# A nanobody against a DsbD N-terminal domain protein

The target was a Bacteroidota protein containing the N-terminal domain of the thiol:disulfide interchange protein DsbD; the sequence used may be just one domain of it.

Target sequence: MEKHCAMKDMRTIALALSLFAGLPLSAQLNPVSWTFESRALGEGEYELVMTADLDPGWNIYSQYLESDDGPVRTSFYFELPDGVELLGKTSEEGHRKEGYDSLFDMNVVKFSGRVVFRQRVKAPAGGHIQGAVEYMTCDDERCLPPREVPFSIALQ

Starting nanobody (VHH, 125 residues): EVQLLESGGGLVQPGGSLRLSCAASGRTDKIYLMGWFRQAPGKGREFVATIWRSGKVTYYGDSVKGRFTISRDNSKNTAYLQMNSLRAEDTAVYYCAAAPRPSSFTLSPSSYIYWGQGTQVTVSS

Computed backbone of the complex, before any changes:
Amino acid sequence: MEKHCAMKDMRTIALALSLFAGLPLSAQLNPVSWTFESRALGEGEYELVMTADLDPGWNIYSQYLESDDGPVRTSFYFELPDGVELLGKTSEEGHRKEGYDSLFDMNVVKFSGRVVFRQRVKAPAGGHIQGAVEYMTCDDERCLPPREVPFSIALQ
Amino acid sequence: EVQLLESGGGLVQPGGSLRLSCAASGRTDKIYLMGWFRQAPGKGREFVATIWRSGKVTYYGDSVKGRFTISRDNSKNTAYLQMNSLRAEDTAVYYCAAAPRPSSFTLSPSSYIYWGQGTQVTVSS
């Protein structure tokens, strides 16, 4: 009587097969994800919070390395229009490792997993803090080229 | 205060190989990055490869990945570019370059302070 069943699983099988078709993968690794936010501290002060989430096995490097001869350190650049002032240094909190790094043949300070950088500022309410972060990331075998990521942090 | 001298250029058939050398002299303690750029007639300088002082961190231009290999021997203050599977579009003057430290512009000519005079590589039937 009614024999009109259509198979709808062909797309799923074809997708799985095409993933193994041997096409060259020009995959662009992006093992570091950045988020940027702020917290009001009261009395015109804010805490800028810059967070890096790293894929397993990947590291970024401390802002406060003793030498410029190794990896590119993490560096924050903040635009400071009238009424905006940085208070103190940018802090680093995360899974910290200090020691010899064979990719650079030197001692370094690096972070894995999640690392949170905090910067206190004095600023007018309701604006944004513009800037950029420069960083380099490596796993045990290789490094990606250093990158610069622009940001616009709402003061809330 | 740093001098770079390239050698090993020449004429080669498509599919052939060449090995370029770049010998550094002078204040070689100022050299952290060594790299290669190339310039074909009427074009700007194209990034080819770079290698960090440790010898273990390298970057390659997309057009040469898998065909070219950069290496360095710090005891001789020399970098090498092994060029395999050469093509007509690899024809260019190849320049050695060096820098005292890395940056986010490591793949750009602007990151390099010291330059050699160049060596011609010609790939032709």
């Amino acid at each position: 009587m009614e024999k009109h069943c259509a198979m709808k699983d062909m797309r799923t099988i074809a997708l799985a097969l095409s993933l193994f078709a041997g096409l060259p993968l020009s995959a662009q690794l992006n093992p570091v994800s950045w988020t940027f936010e702020s917290r009001a501290l009261g009395e015109g002060e804010y805490e800028l919070v810059m967070t890096a989430d790293l894929d397993p096995g990947w590291n970024i490097y401390s802002q406060y390395l003793e030498s410029d001869d190794g990896p590119v350190r993490t560096s924050f650049y903040f635009e400071l229009p009238d009424g905006v002032e940085l208070l103190g240094k940018t802090s680093e909190e995360g899974h910290r490792k200090e020691g010899y790094d064979s990719l650079f043949d030197m001692n370094v300070v690096k972070f894995s997993g999640r690392v949170v950088f905090r910067q206190r500022v004095k600023a007018p309410a309701g604006g944004h803090i513009q800037g950029a972060v420069e960083y380099m990331t490596c796993d045990d075998e290789r490094c990606l080229p250093p990158r610069e990521v622009p940001f616009s942090i709402a003061l809330q | 205060e740093v001098q770079l001298l390239e050698s090993g250029g020449g004429l080669v058939q498509p599919g052939g190989s060449l090995r370029l050398s770049c010998a550094a002299s002078g204040r070689t303690d100022k050299i952290y990055l060594m790299g290669w750029f190339r310039q074909a007639p009427g074009k700007g300088r194209e990034f080819v490869a770079t290698i960090w002082r440790s010898g273990k961190v390298t970057y390659y231009g997309d057009s040469v990945k898998g065909r070219f290999t950069i290496s360095r021997d710090n005891s001789k203050n020399t970098a090498y570019l092994q060029m395999n599977s050469l093509r007509a579009e690899d024809t260019a003057v190849y320049y050695c370059a060096a820098a005292p430290r890395p940056s986010s512009f490591t793949l750009s000519p602007s990151s390099y302070i010291y330059w050699g005079q160049g060596t011609q590589v010609t790939v032709s039937s």

The site combined an acidic loop at D68–V72, a loop at S102–F104 with neighbouring D105, and the C143–P146 loop, flanked by strand residues including E134, M136's near neighbour, and R147. Numbering runs sequentially along each chain and follows no antibody scheme. All structures and binding effects described here came from computation, not experiment.

Each variant was built on the current lead, initially the starting nanobody, and compared with it. Swaps always refer to the nanobody.

## CDR3 beside the target's E134

The first swap was S104Y. The serine hydrogen-bonded to the target's E134 through both side chain and backbone, and packed against E134, P146 and R147. The modelled interaction got much weaker, and no reliable binding pose emerged. A tyrosine probably could neither fit this space nor put its hydroxyl where serine's had been.

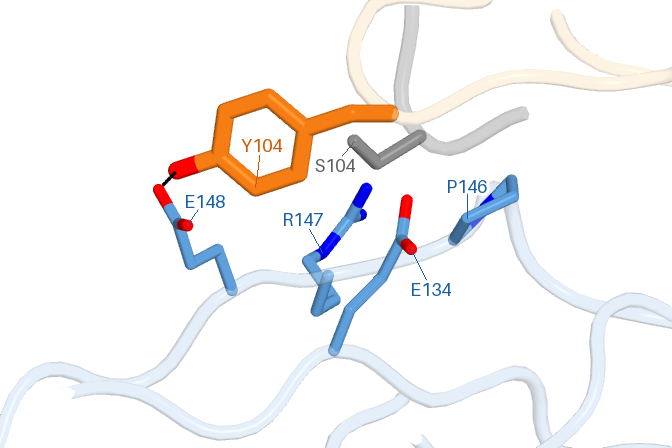
S104Y near the target's E134, P146, R147 and E148, with the old side chain gray, the new one orange and target residues blue. Dashes in these pictures mark polar contacts in a single prediction; a bond that most other predictions lack is treated as absent in the text.

K56R/S104A changed the same serine along with a CDR2 lysine that bonded to the target's S102 backbone, lay against L103 and formed a salt bridge with D105. This variant was a far poorer predicted binder and could not be placed with confidence. Alanine lacks the hydroxyl that engaged E134, and arginine keeps the charge in a different shape, but their effects could not be separated.

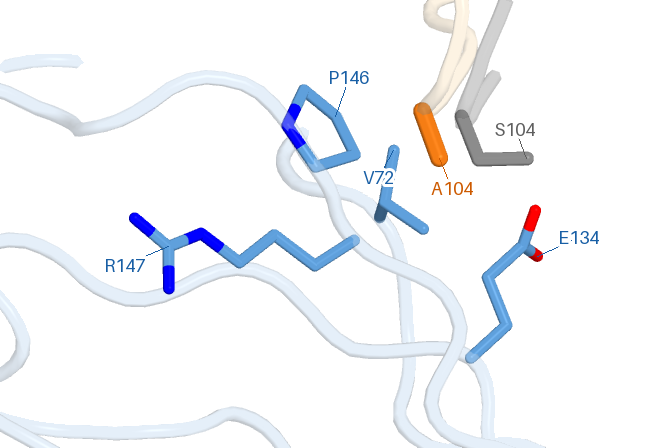
S104A laid onto the earlier design's pose, with the target's V72, E134, P146 and R147.

S103V replaced a CDR3 serine that only grazed the target's V72, E134 and P146. It was greatly inferior by the score, with an uncertain pose. Such light contacts hardly explain the drop; a branched side chain may have disturbed the loop next to the nanobody's S104.

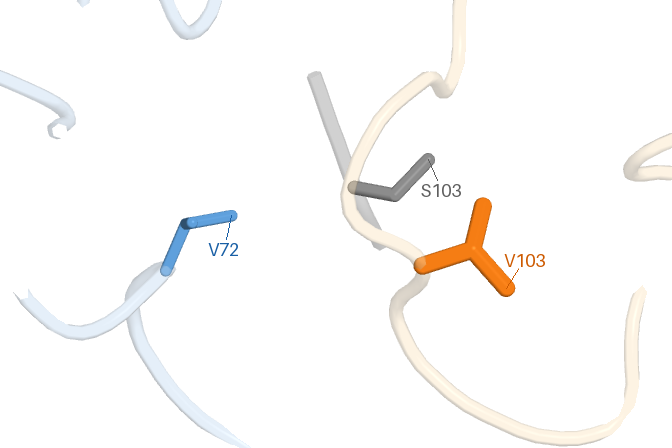
S103V beside the target's V72.

## CDR2 at the L103 loop, and the flanks of CDR3

In CDR2, S54A removed the hydroxyl of a serine that bonded to the target's L103 backbone and packed against F104. The result was a poorer predicted binder. Alanine still touched F104, but the hydrogen bond was gone, as was the one from the nanobody's K56 to the target's S102. The serine seemed to help hold the two loops in register.

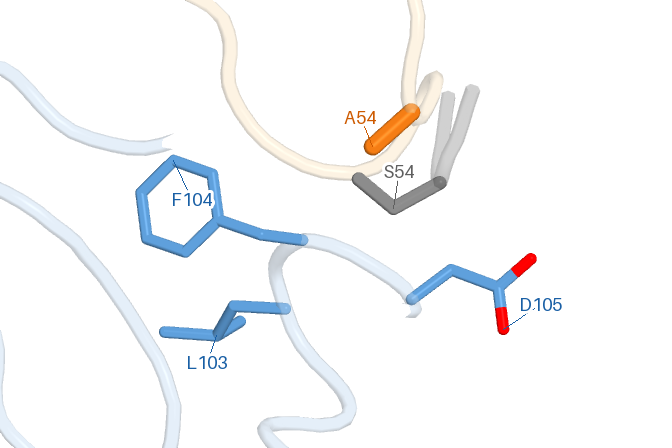
S54A with the target's L103, F104 and D105.

P100V altered a CDR3 proline that had no consistent contact with the target. The modelled interaction weakened sharply, leaving no dependable pose. Contacts offered no explanation, though proline restricts the backbone and may have helped shape CDR3.

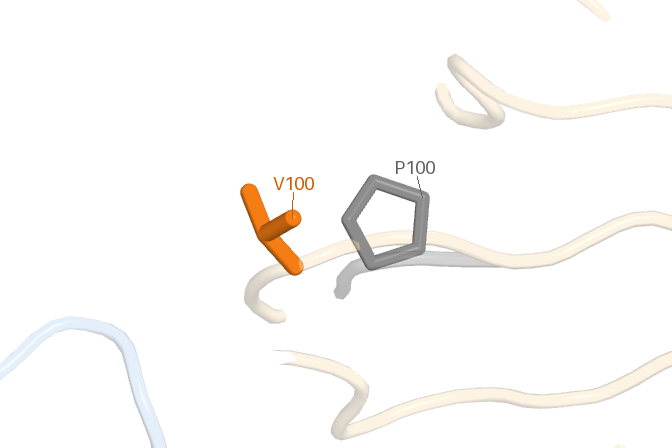
P100V, with no target residue close enough to be drawn.

K56V returned to the lysine that reached the target's S102, L103 and D105. By the score it was far inferior, and its placement was unresolved. Valine is short and uncharged, so it could supply neither the side-chain hydrogen bond nor the salt bridge, which probably accounted for the loss.

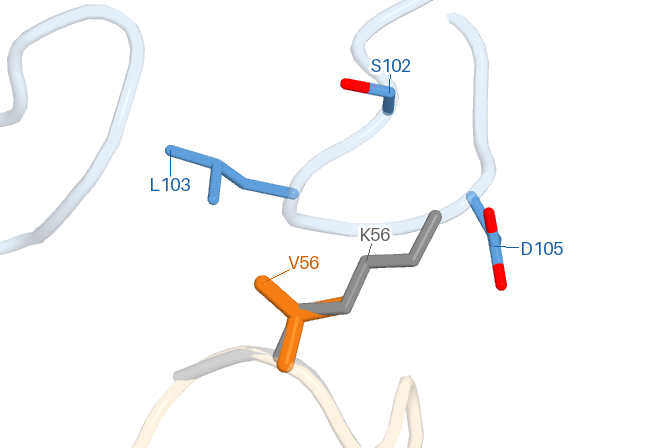
K56V laid onto the earlier design's pose, with the target's S102, L103 and D105.

Next door, V57T changed a valine nestled against the target's L103, F104 and C143. This gave a much poorer predicted binder without a trustworthy pose. Threonine is nearly the same shape as valine, so the likely cost was putting a hydroxyl into a hydrophobic patch.

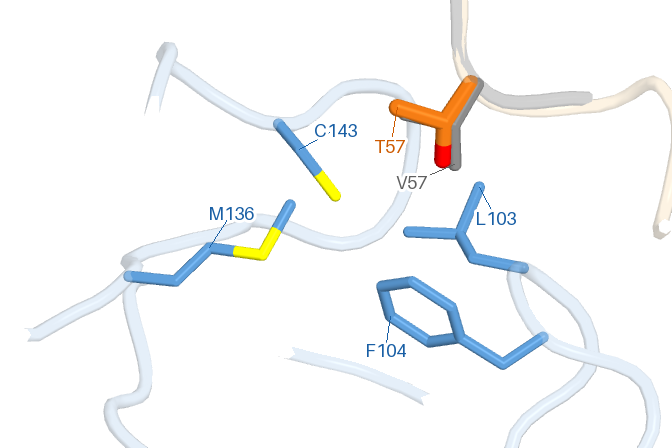
V57T laid onto the earlier design's pose, with the target's L103, F104, M136 and C143.

P100L put a longer side chain in place of the proline that stood clear of the target. The variant was heavily inferior by the score and had no convincing pose. That valine and leucine fared alike suggested a need for proline's backbone constraint, which hydrophobic bulk could not meet.

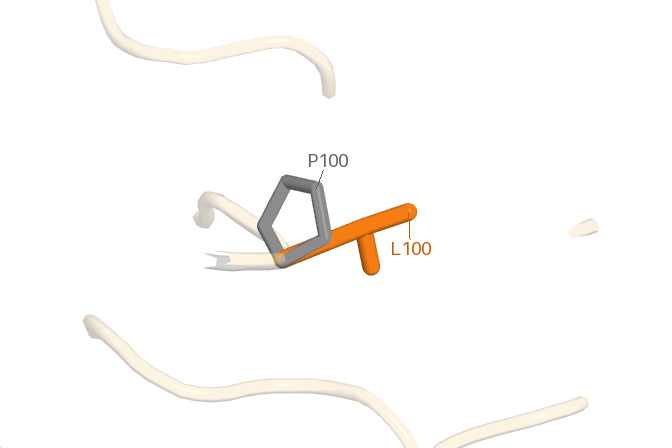
P100L laid onto the earlier design's pose, with no target residue near enough to be drawn.

T106Y introduced an aromatic ring at another CDR3 position without lasting target contact. The modelled interaction became far weaker and the pose doubtful. No lost contact accounted for this; the ring may have crowded its own loop or the nearby target surface.

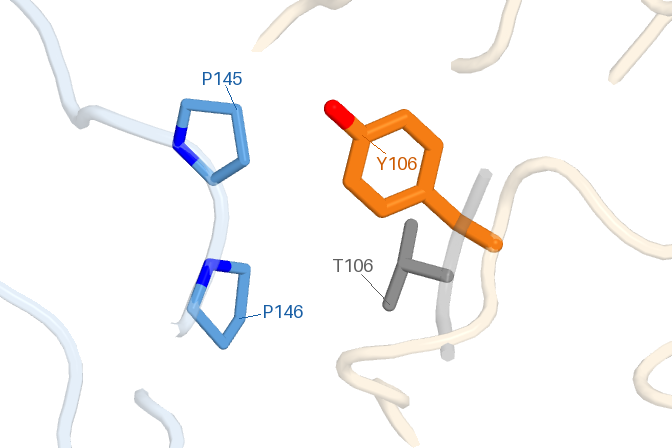
T106Y with the target's P145 and P146.

S54L enlarged the serine that bonded to the target's L103 and touched F104. It made a far poorer predicted binder, with no well-defined pose. Like alanine, leucine could not make the side-chain hydrogen bond, and its bulk plausibly added crowding. The starting nanobody remained the current lead.

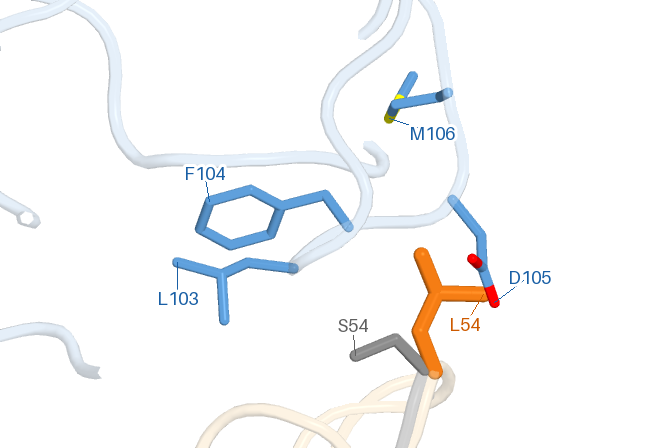
S54L laid onto the earlier design's pose, with the target's L103, F104, D105 and M106.

## Around the acidic D68–V72 loop

P102A replaced a CDR3 proline that rested against the target's V72. The modelled interaction got stronger, and this variant became the current lead. Alanine only brushed V72, so contacts did not explain the gain. Releasing this proline's constraint may have let the loop settle more comfortably.

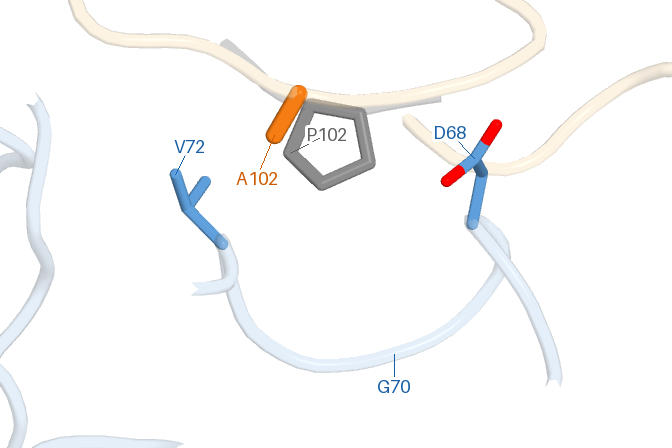
P102A with the target's D68, G70 and V72.

In CDR1, Y32N changed a tyrosine that packed against the target's D69 and G70 and hydrogen-bonded to their backbone. The variant was a better predicted binder and was carried forward. Asparagine bonded to the backbone of D68 as well as D69 and G70, and still packed on D69. The nanobody's W52 also gained a bond to the G70 backbone, and its R53 came to lie against D69. The compact amide probably suited the exposed backbone and let CDR2 approach more closely.

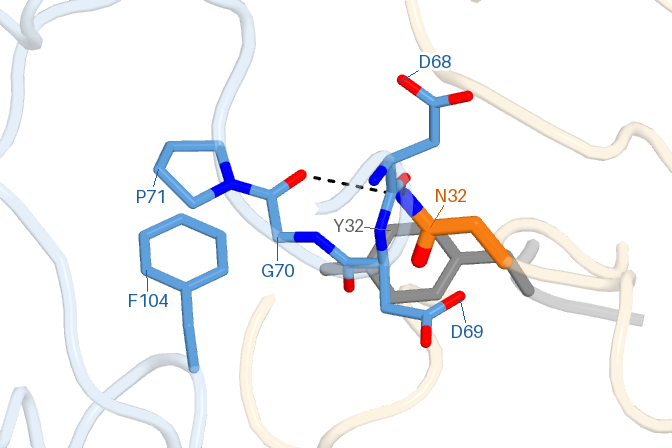
Y32N with the target's D68, D69, G70, P71 and F104.

R53E reversed the charge of that CDR2 arginine, which in the current lead packed on the target's D69 and formed a salt bridge with it. The swap proved far inferior by the score. Glutamate placed a negative charge close to D69, and the nanobody's W52 lost a contact with the target's P146. Repulsion in place of attraction was the likely cause.

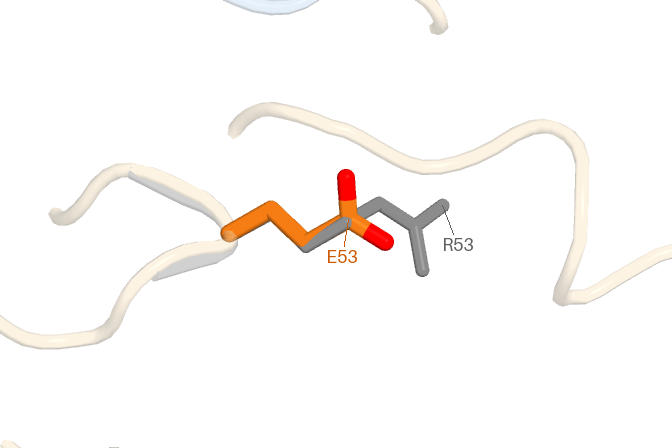
R53E, with the old binder laid onto the new pose and no target residue close enough to be drawn.

## CDR2 across the site

S54D put a carboxylate in place of the hydroxyl that bonded to the target's L103 backbone. The modelled interaction was much weaker, and no pose could be trusted. Aspartate cannot normally donate a side-chain hydrogen bond, and its charge may have been unwelcome near the target's F104 and D105. Together with alanine and leucine, it pointed to a need for a small, neutral hydrogen-bonding group.

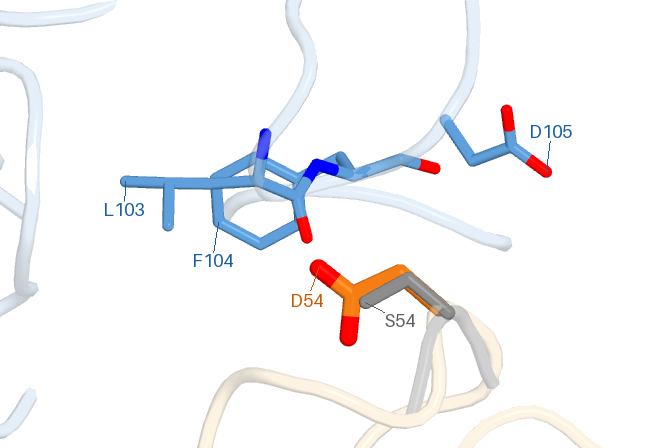
S54D laid onto the earlier design's pose, with the target's L103, F104 and D105.

R53K/Y59M changed both the arginine paired with the target's D69 and a CDR2 tyrosine that lay along C143–P146 and bonded to the L144 backbone. This variant was superior by the score and became the current lead. Lysine kept the packing and salt bridge at D69. Methionine covered the same C143–P146 stretch without the hydrogen bond, perhaps because a flexible nonpolar chain fitted it well. Neither swap was tried alone, so the gain belonged to the pair.

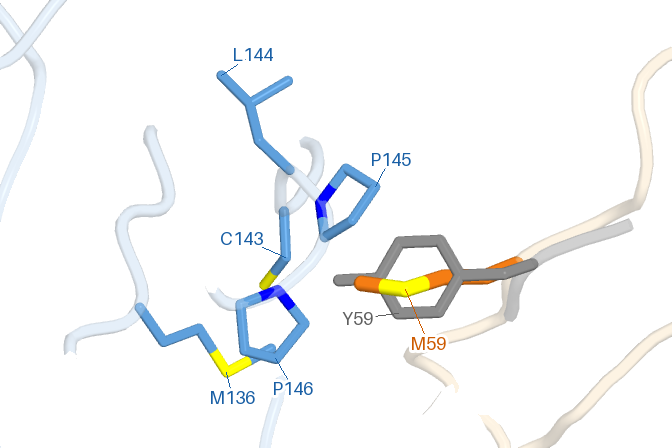
Y59M with the target's M136, C143, L144, P145 and P146.

## The assembled interface

The best design overall carried Y32N/R53K/Y59M/P102A. It was a far better predicted binder than the starting nanobody, and its interface was modelled with confidence.

Final sequence: EVQLLESGGGLVQPGGSLRLSCAASGRTDKINLMGWFRQAPGKGREFVATIWKSGKVTMYGDSVKGRFTISRDNSKNTAYLQMNSLRAEDTAVYYCAAAPRASSFTLSPSSYIYWGQGTQVTVSS

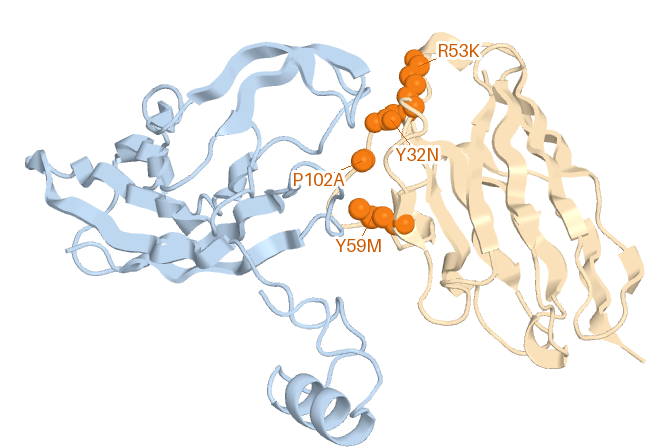
The final complex, with the target pale blue, the nanobody pale orange and side chains that differ from the start shown as orange spheres.

## What the predictions favor at this site

At the target's acidic loop, the predictions favored a compact amide at nanobody position 32 to bond with the D68–G70 backbone, and a positive charge at 53 facing D69. The nanobody's R101, never varied, added a salt bridge to the target's D68.

Along the target's S102–F104 loop, they favored serine at 54 and lysine at 56 for backbone hydrogen bonds, with nonpolar valine at 57 against L103, F104 and C143. The target's C143–P146 stretch accepted methionine at 59, tested only alongside R53K. The nanobody's W52 and L107, both unvaried, packed on the target's F104/M136 and P145 respectively.

In CDR3, the favored pattern was serine at 104 bonding to the target's E134, with proline at 100, alanine at 102 and serine at 103. The predictions argued against negative charge at 53 or 54, a hydroxyl at 57, a short nonpolar side chain at 56, and added bulk at 54, 103, 104 or 106. Lack of target contact did not make a position safe to change, as 100 and 106 showed.